The target was a DUF3806 domain-containing protein from Hydrogenophaga.

Target sequence: MSGSKSDFQLLQRILDAKLIPKTRTWELQALGVAFGDSLVATVPGLAWWQVTDEYGTDPTVRYRETTVQINALTALSKRVERSEGIEVEKLAEHFSKFIETEAKKFK

Starting minibinder: MISAALLPYLRLFFSSTAALRKKAKKKKKGKKYFYYIDDEDDDIFEYEASNAEMISNSEVFKLLVKEARKYVKELEKELKKQ

Modelled complex:
Amino acid sequence: MSGSKSDFQLLQRILDAKLIPKTRTWELQALGVAFGDSLVATVPGLAWWQVTDEYGTDPTVRYRETTVQINALTALSKRVERSEGIEVEKLAEHFSKFIETEAKKFK
Amino acid sequence: MISAALLPYLRLFFSSTAALRKKAKKKKKGKKYFYYIDDEDDDIFEYEASNAEMISNSEVFKLLVKEARKYVKELEKELKKQ
């Protein structure tokens, strides 16, 4: 595990092998921590933030100091819990492209 | 696997609080605070965060990341047994 693009491929293999039952929310969200940390390592401007609102305090991946945030913790777990297919690298690329578009808005 | 010292912390940060936060954001139909950008599952969103703190360098958060990656490495070993 290096916090790089190769981590997305490892996460893909883990999910494909169904090593974690969908009832194990904590373990599934541990994959979300690894997924989010790999995003932070590969996409400029992303960082981990702790955000507090009326429902509590949660870690989130946020673009610089903008309003734009990614729910990295639940991105994988919610799809597993819903029995949805996941293409981890495509999901990460989708987020990266969205951030690039948002970066142009903020110049 | 995940150390006993970090399990209560993981419960606070990975818990149903994140899921409840998503539900409340869906109820607000005003346009300024909460909108979801490109899918039905709320992966990317905008939120005016007046109470926010960067935690990338927090020692406690670094331990969380370290334990999560250790867990992923253990799963990689399980893959190789198959």

All structures and binding changes here were predicted by a computational model, not measured.

The first variant carried Y71H in binder helix 4, where the tyrosine lay against target I20 and E27. Predicted binding after the edit was about the same, and the starting design remained the template on which edits were made. Histidine only grazed target I20, E27 and A30, a looser fit that this template seemed to tolerate.

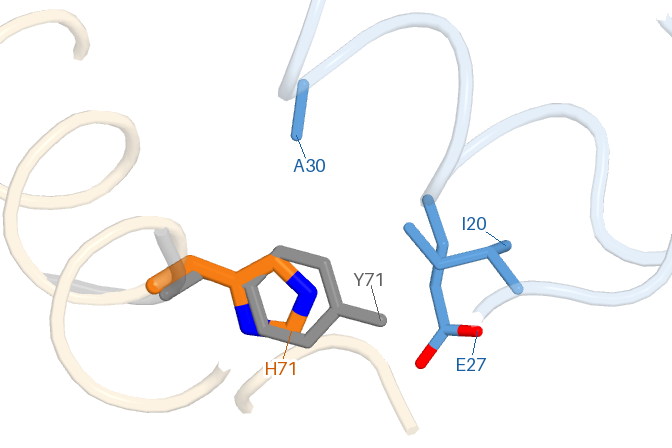
Y71H beside target I20, E27 and A30, with the old side chain gray, the new one orange and target residues blue. Throughout, dashed lines are the polar contacts of just the one model drawn; the discussion ignores those that don't recur across predictions.

E53V changed a residue in binder strand 2 whose backbone was hydrogen-bonded to that of target Q50. For this edit, the model expected binding to rise, and the variant became the template. The backbone bond persisted, while binder F14 reached target P59 and binder S15 bonded to the backbone of target Y55 and T57. Valine's branched side chain suits a strand and may have steadied the pairing.

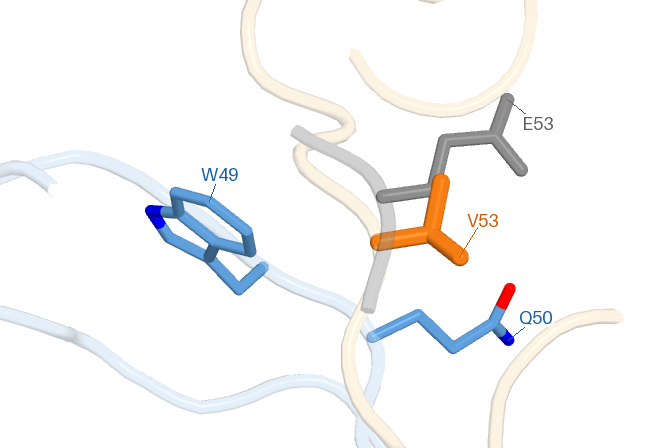
E53V with target W49 and Q50.

Y35I and M54P came together. Binder Y35, in helix 3, had no lasting target contact, while M54, in strand 2, rested on target W49. With both in place, predicted binding fell. Proline still touched W49, but the binder shifted. Proline lacks a backbone NH and fits strands poorly, although this pair could not show which edit did the harm.

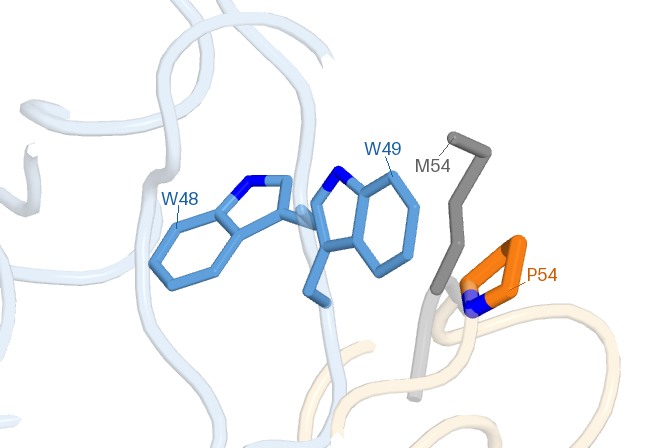
M54P with target W48 and W49.

The next variant combined A52N with M54P, at strand 2 positions that both touched target W49. Introducing them lowered computed binding. Both kept that contact, and the asparagine also reached target V51 and R62, but the binder moved and its L7 left target W26. A strand distorted by proline was again plausible, though unproven.

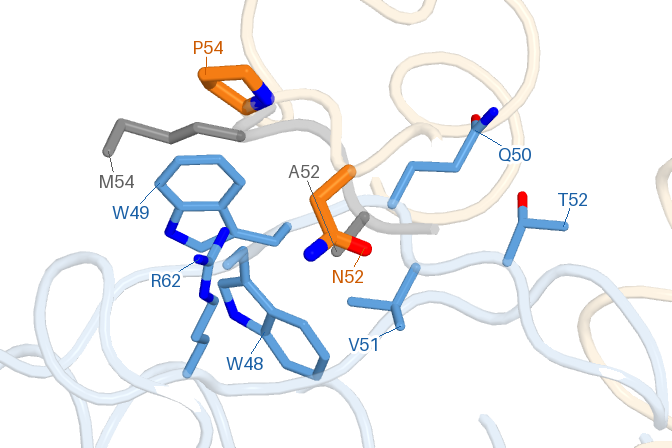
A52N and M54P with target W48, W49, Q50, V51, T52 and R62.

Y35I was then made alone, replacing the helix 3 tyrosine that had no steady target partner. By the model's estimate, it probably impaired binding. Isoleucine found no partner either, and binder I2, F13 and F14 lost contacts, suggesting an indirect effect through the binder's fold. The earlier loss with Y35I and M54P therefore needed no contribution from the proline.

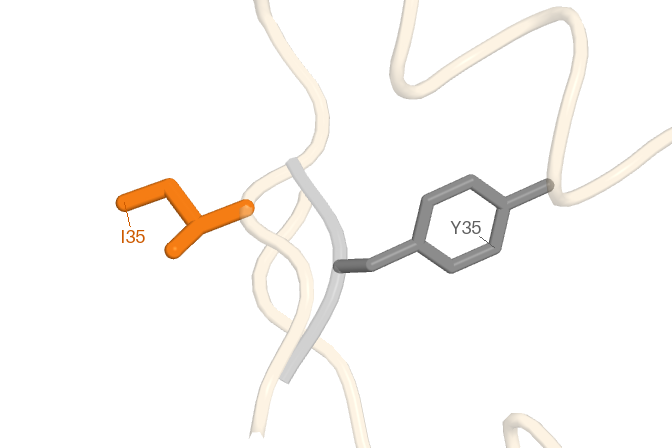
Y35I, with no target residue near enough to draw.

L7I and D41P altered a helix 1 leucine that touched target W26 and a loop aspartate that formed a salt bridge with target R79, near the like-charged E84. Applied to this binder, the pair was predicted to be detrimental. The binder shifted, isoleucine missed W26, and proline exchanged the salt bridge for a backbone hydrogen bond to target K78. Either loss could have outweighed the relief of charge repulsion.

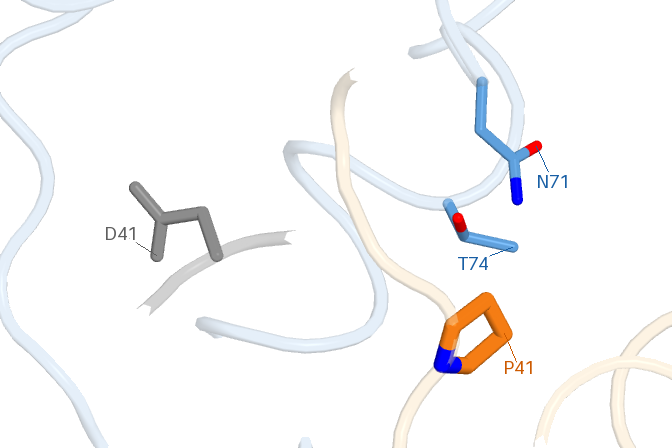
D41P with target N71 and T74, the old binder overlaid on the new pose.

L20Y and L75F replaced a helix 2 leucine against target W26 and Q29 and a helix 4 leucine against target I14, L19 and I20. Modelled binding after these edits was weaker. Tyrosine lay against target T74 and K78 instead, while phenylalanine kept the same hydrophobic partners. Either ring may have been too bulky for its site.

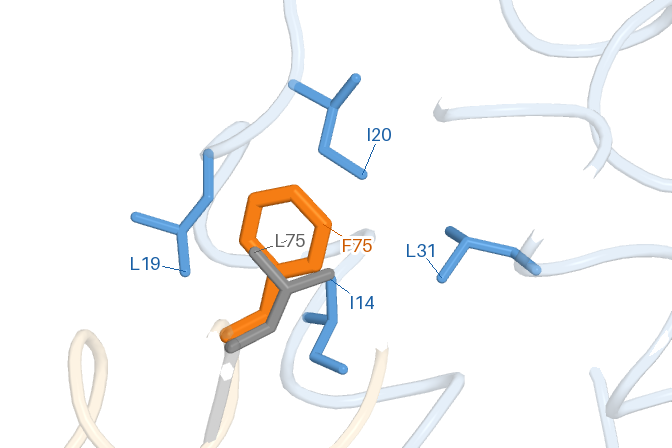
L75F with target I14, L19, I20 and L31.

L10S was paired with F45L. Binder L10, in helix 1, touched target W26, while binder F45, in strand 1, covered target Q69 and N71. For this pair, the model expected binding to fall. In a shifted pose, serine hardly reached W26, and leucine kept the backbone bond to Q69 but lost the packing against it. Both smaller side chains probably buried less surface.

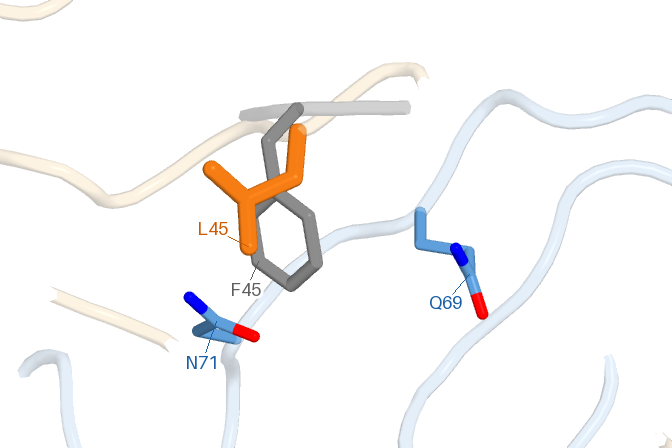
F45L with target Q69 and N71.

R69L removed a helix 4 arginine that formed salt bridges with target D7 and D37 and a hydrogen bond with target S38. With leucine in place, predicted binding fell. It touched only target A34. A short, uncharged side chain could not satisfy this acidic patch, which likely explained the loss.

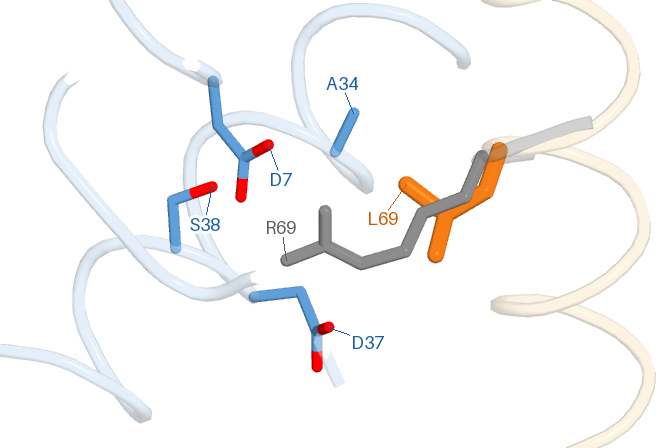
R69L with target D7, A34, D37 and S38.

L10F enlarged the binder's helix 1 leucine that leaned on target W26. Introducing it was expected to lower binding. Phenylalanine still met W26, but the binder moved, separating its I2 from target E27 and its F14 from target V33. The ring apparently fitted only at a cost to nearby contacts.

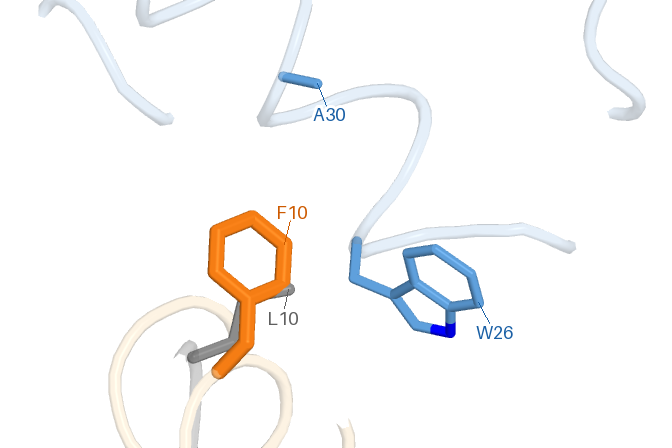
L10F with target W26 and A30, the old binder overlaid on the new pose.

Y71H returned on the template carrying E53V, where the tyrosine touched target E27 and A30. The prediction was that it probably impaired binding. Histidine again only brushed target I20, E27 and A30, and binder S15 lost the bond to target Y55 that had appeared with E53V. The cost of the looser fit seemed to depend on the rest of the interface.

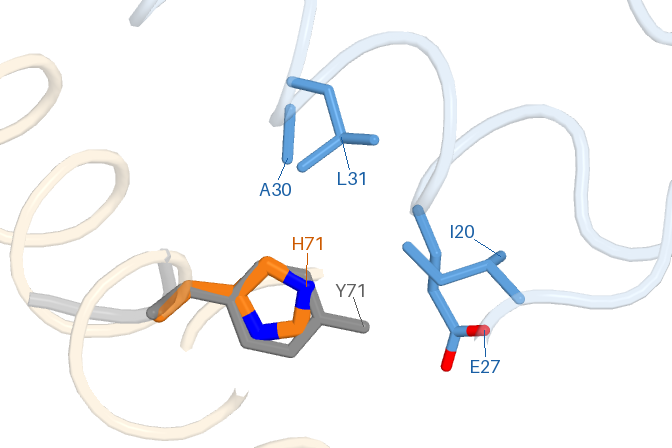
Y71H with target I20, E27, A30 and L31.

D38P and Y47Q both lay in binder loops. D38 had no stable target contact, whereas Y47 rested on target V51 and D53 and paired with the backbone of target T67. Computed binding after the edits was weaker. Proline made no contact, and glutamine kept only the backbone bond. Lost aromatic packing was a likely cause, though a stiffened loop could also have mattered.

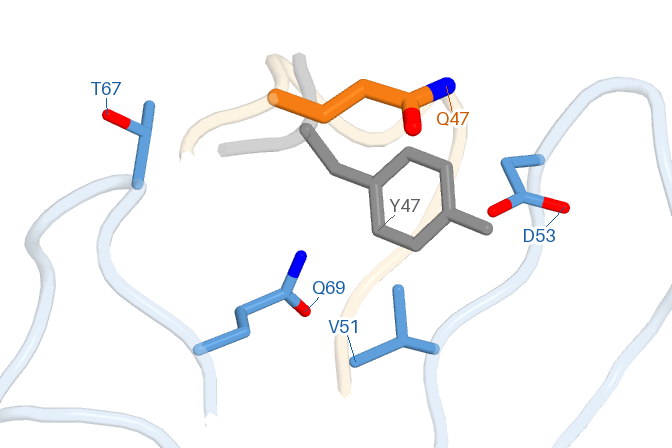
Y47Q with target V51, D53, T67 and Q69.

F14Y and E48S also changed loops. Binder F14 sat among target W26, V33, P59 and L73, while binder E48 just skimmed target T67. For these edits, the model expected binding to drop. Serine behaved much like the glutamate, but tyrosine left the hydrophobic patch for target T25 as the binder shifted. The cost of burying a hydroxyl may have displaced it.

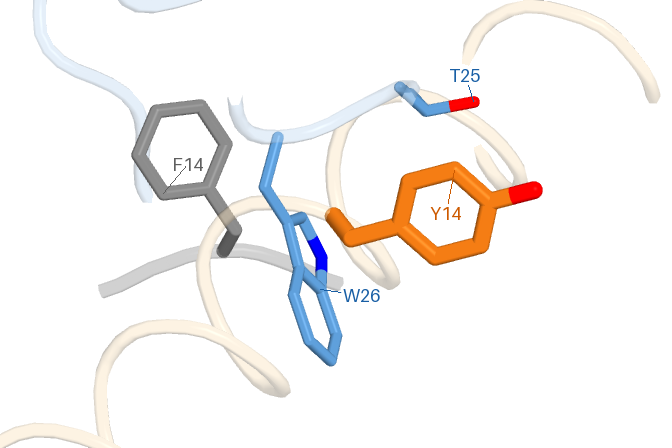
F14Y with target T25 and W26, the old binder overlaid on the new pose.

I44K changed a strand 1 isoleucine nestled against target F95 and F98. With lysine in place, modelled binding fell. Only the F98 contact survived, probably because a flexible, charged side chain covered this aromatic surface less well than a compact hydrophobic one.

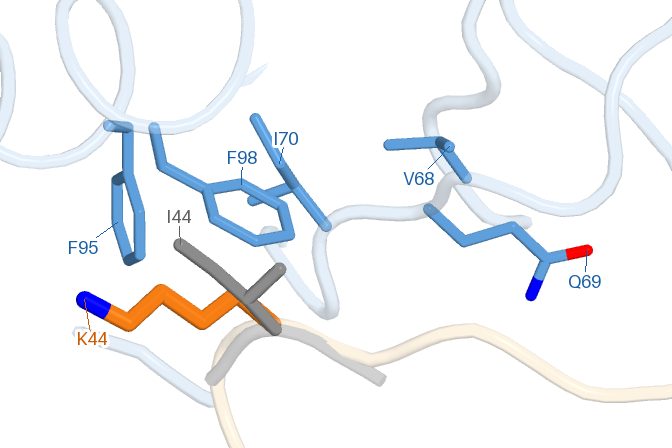
I44K with target V68, Q69, I70, F95 and F98.

A24V replaced a helix 2 alanine that sat against target T74 and K78, its backbone bonded to target R82. Introducing valine lowered predicted binding. The residue lost those partners and merely grazed target Y55, suggesting that the branched side chain kept the helix from seating as before.

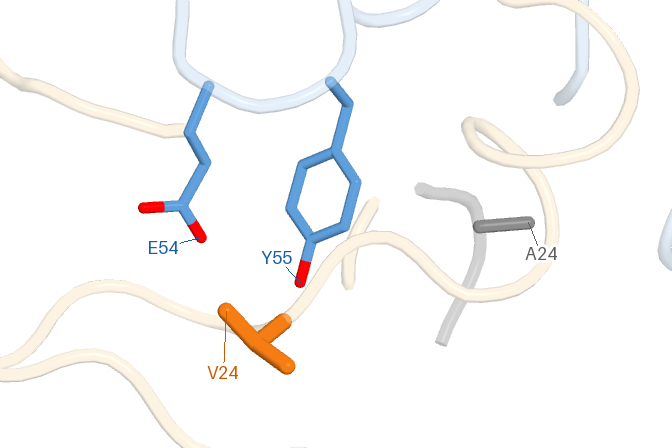
A24V with target E54 and Y55, the old binder overlaid on the new pose.

F14I and S50K changed the loop phenylalanine among target W26, V33, P59 and L73 and a loop serine with no steady contact. Applied to this binder, they were predicted to be beneficial, and both joined E53V in the template. Isoleucine kept W26 and L73, while lysine found no lasting partner. The backbones of binder I2 and F13 gained hydrogen bonds to target E27 and Q50, respectively, and binder A19 met target Y55. A smaller hydrophobic residue may have let its neighbors settle, but neither edit was tested alone.

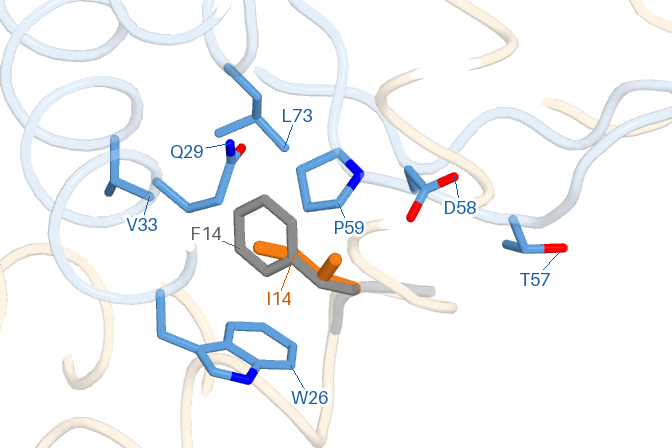
F14I with target W26, Q29, V33, T57, D58, P59 and L73.

Y35I was repeated on this new template, where the tyrosine still lacked a steady contact. According to the model, it probably impaired binding. Isoleucine now reached target F98, but binder F13, S15 and T17 lost contacts with target Q50, D58 and T25, respectively. As before, the harm appeared to be indirect.

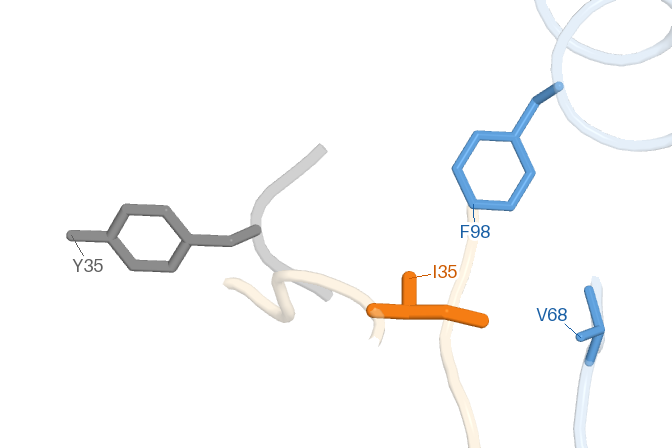
Y35I with target V68 and F98, the old binder overlaid on the new pose.

F34V and A52E replaced a helix 3 phenylalanine with no regular target contact and the strand 2 alanine on target W49. Together they were predicted to be strongly detrimental. Valine stayed off the target, while glutamate kept W49 and added a salt bridge to target R62. Those local contacts did not explain so large a loss. Binder T17 and A19 lost packing, so the removal of F34 may have unsettled the fold, though A52E could not be excluded.

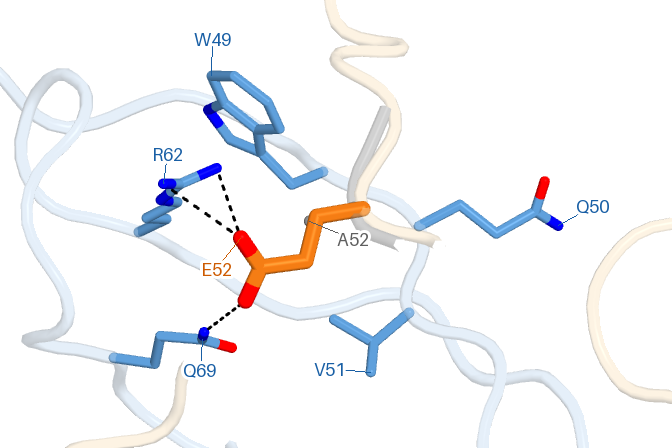
A52E with target W49, Q50, V51, R62 and Q69.

K32Y changed another helix 3 residue without a steady target partner. Predicted binding after the edit was weaker. Tyrosine made no contact either, and the bonds to target D58 rearranged while binder I2 and F13 lost their backbone hydrogen bonds. Nothing at the edited position explained this.

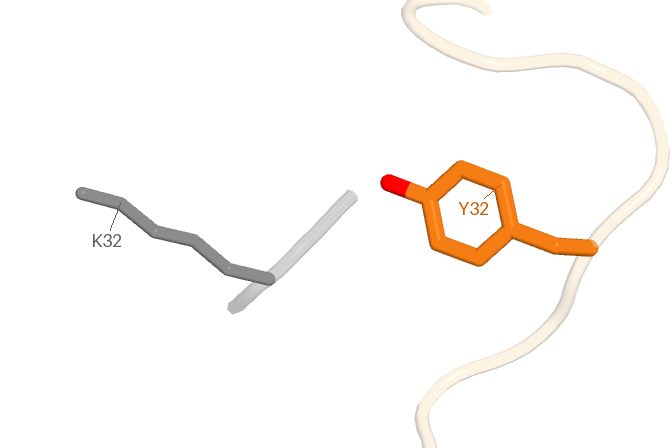
K32Y, the old binder overlaid on the new pose, with no target residue near enough to draw.

The best design carried F14I, S50K and E53V. It was predicted to bind far better than the starting design, and its interface was modelled with confidence.

Final sequence: MISAALLPYLRLFISSTAALRKKAKKKKKGKKYFYYIDDEDDDIFEYEAKNAVMISNSEVFKLLVKEARKYVKELEKELKKQ

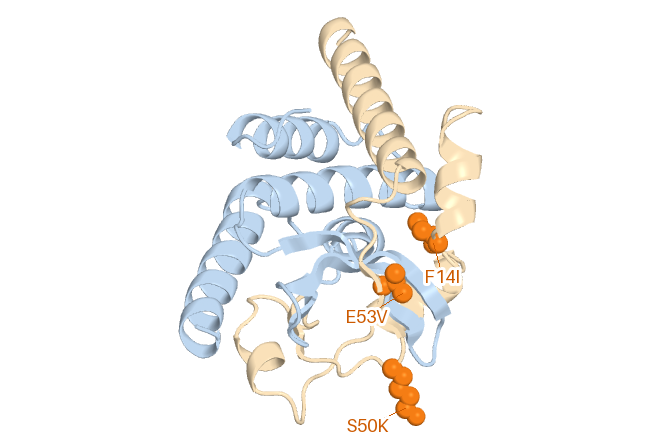
The final complex, with the target pale blue, the binder pale orange and side chains that differ from the start as orange spheres.

The predictions favored a binder that paired its backbone with two target strands, through binder residues 43 to 47 along target T67 to N71 and binder residues 51 to 56 along target W48 to T52. Strand-forming valine suited binder position 53. Hydrophobic binder I44 was preferred against target F95 and F98, and the best design kept its aromatic F45 and Y47 and an acidic D43 facing target K78 and R79.

Around target W26 and L73, the model favored medium-sized aliphatic side chains at binder positions 7, 10, 14 and 20, with a small residue at 24 against target T74 and K78. Binder helix 4 did best with positively charged R69 at target D7 and D37, tyrosine at 71, and leucine at 75 on target I14, L19 and I20.

The predictions argued against putting a charge at binder position 44, removing the charge at 69, adding bulk at 10 or 24, and editing helix 3, even where it had no steady target contact. Prolines at binder positions 38, 41 and 54, polar residues at 52 and tyrosine at 14 also accompanied weaker predicted binding, though each was seen only alongside another edit.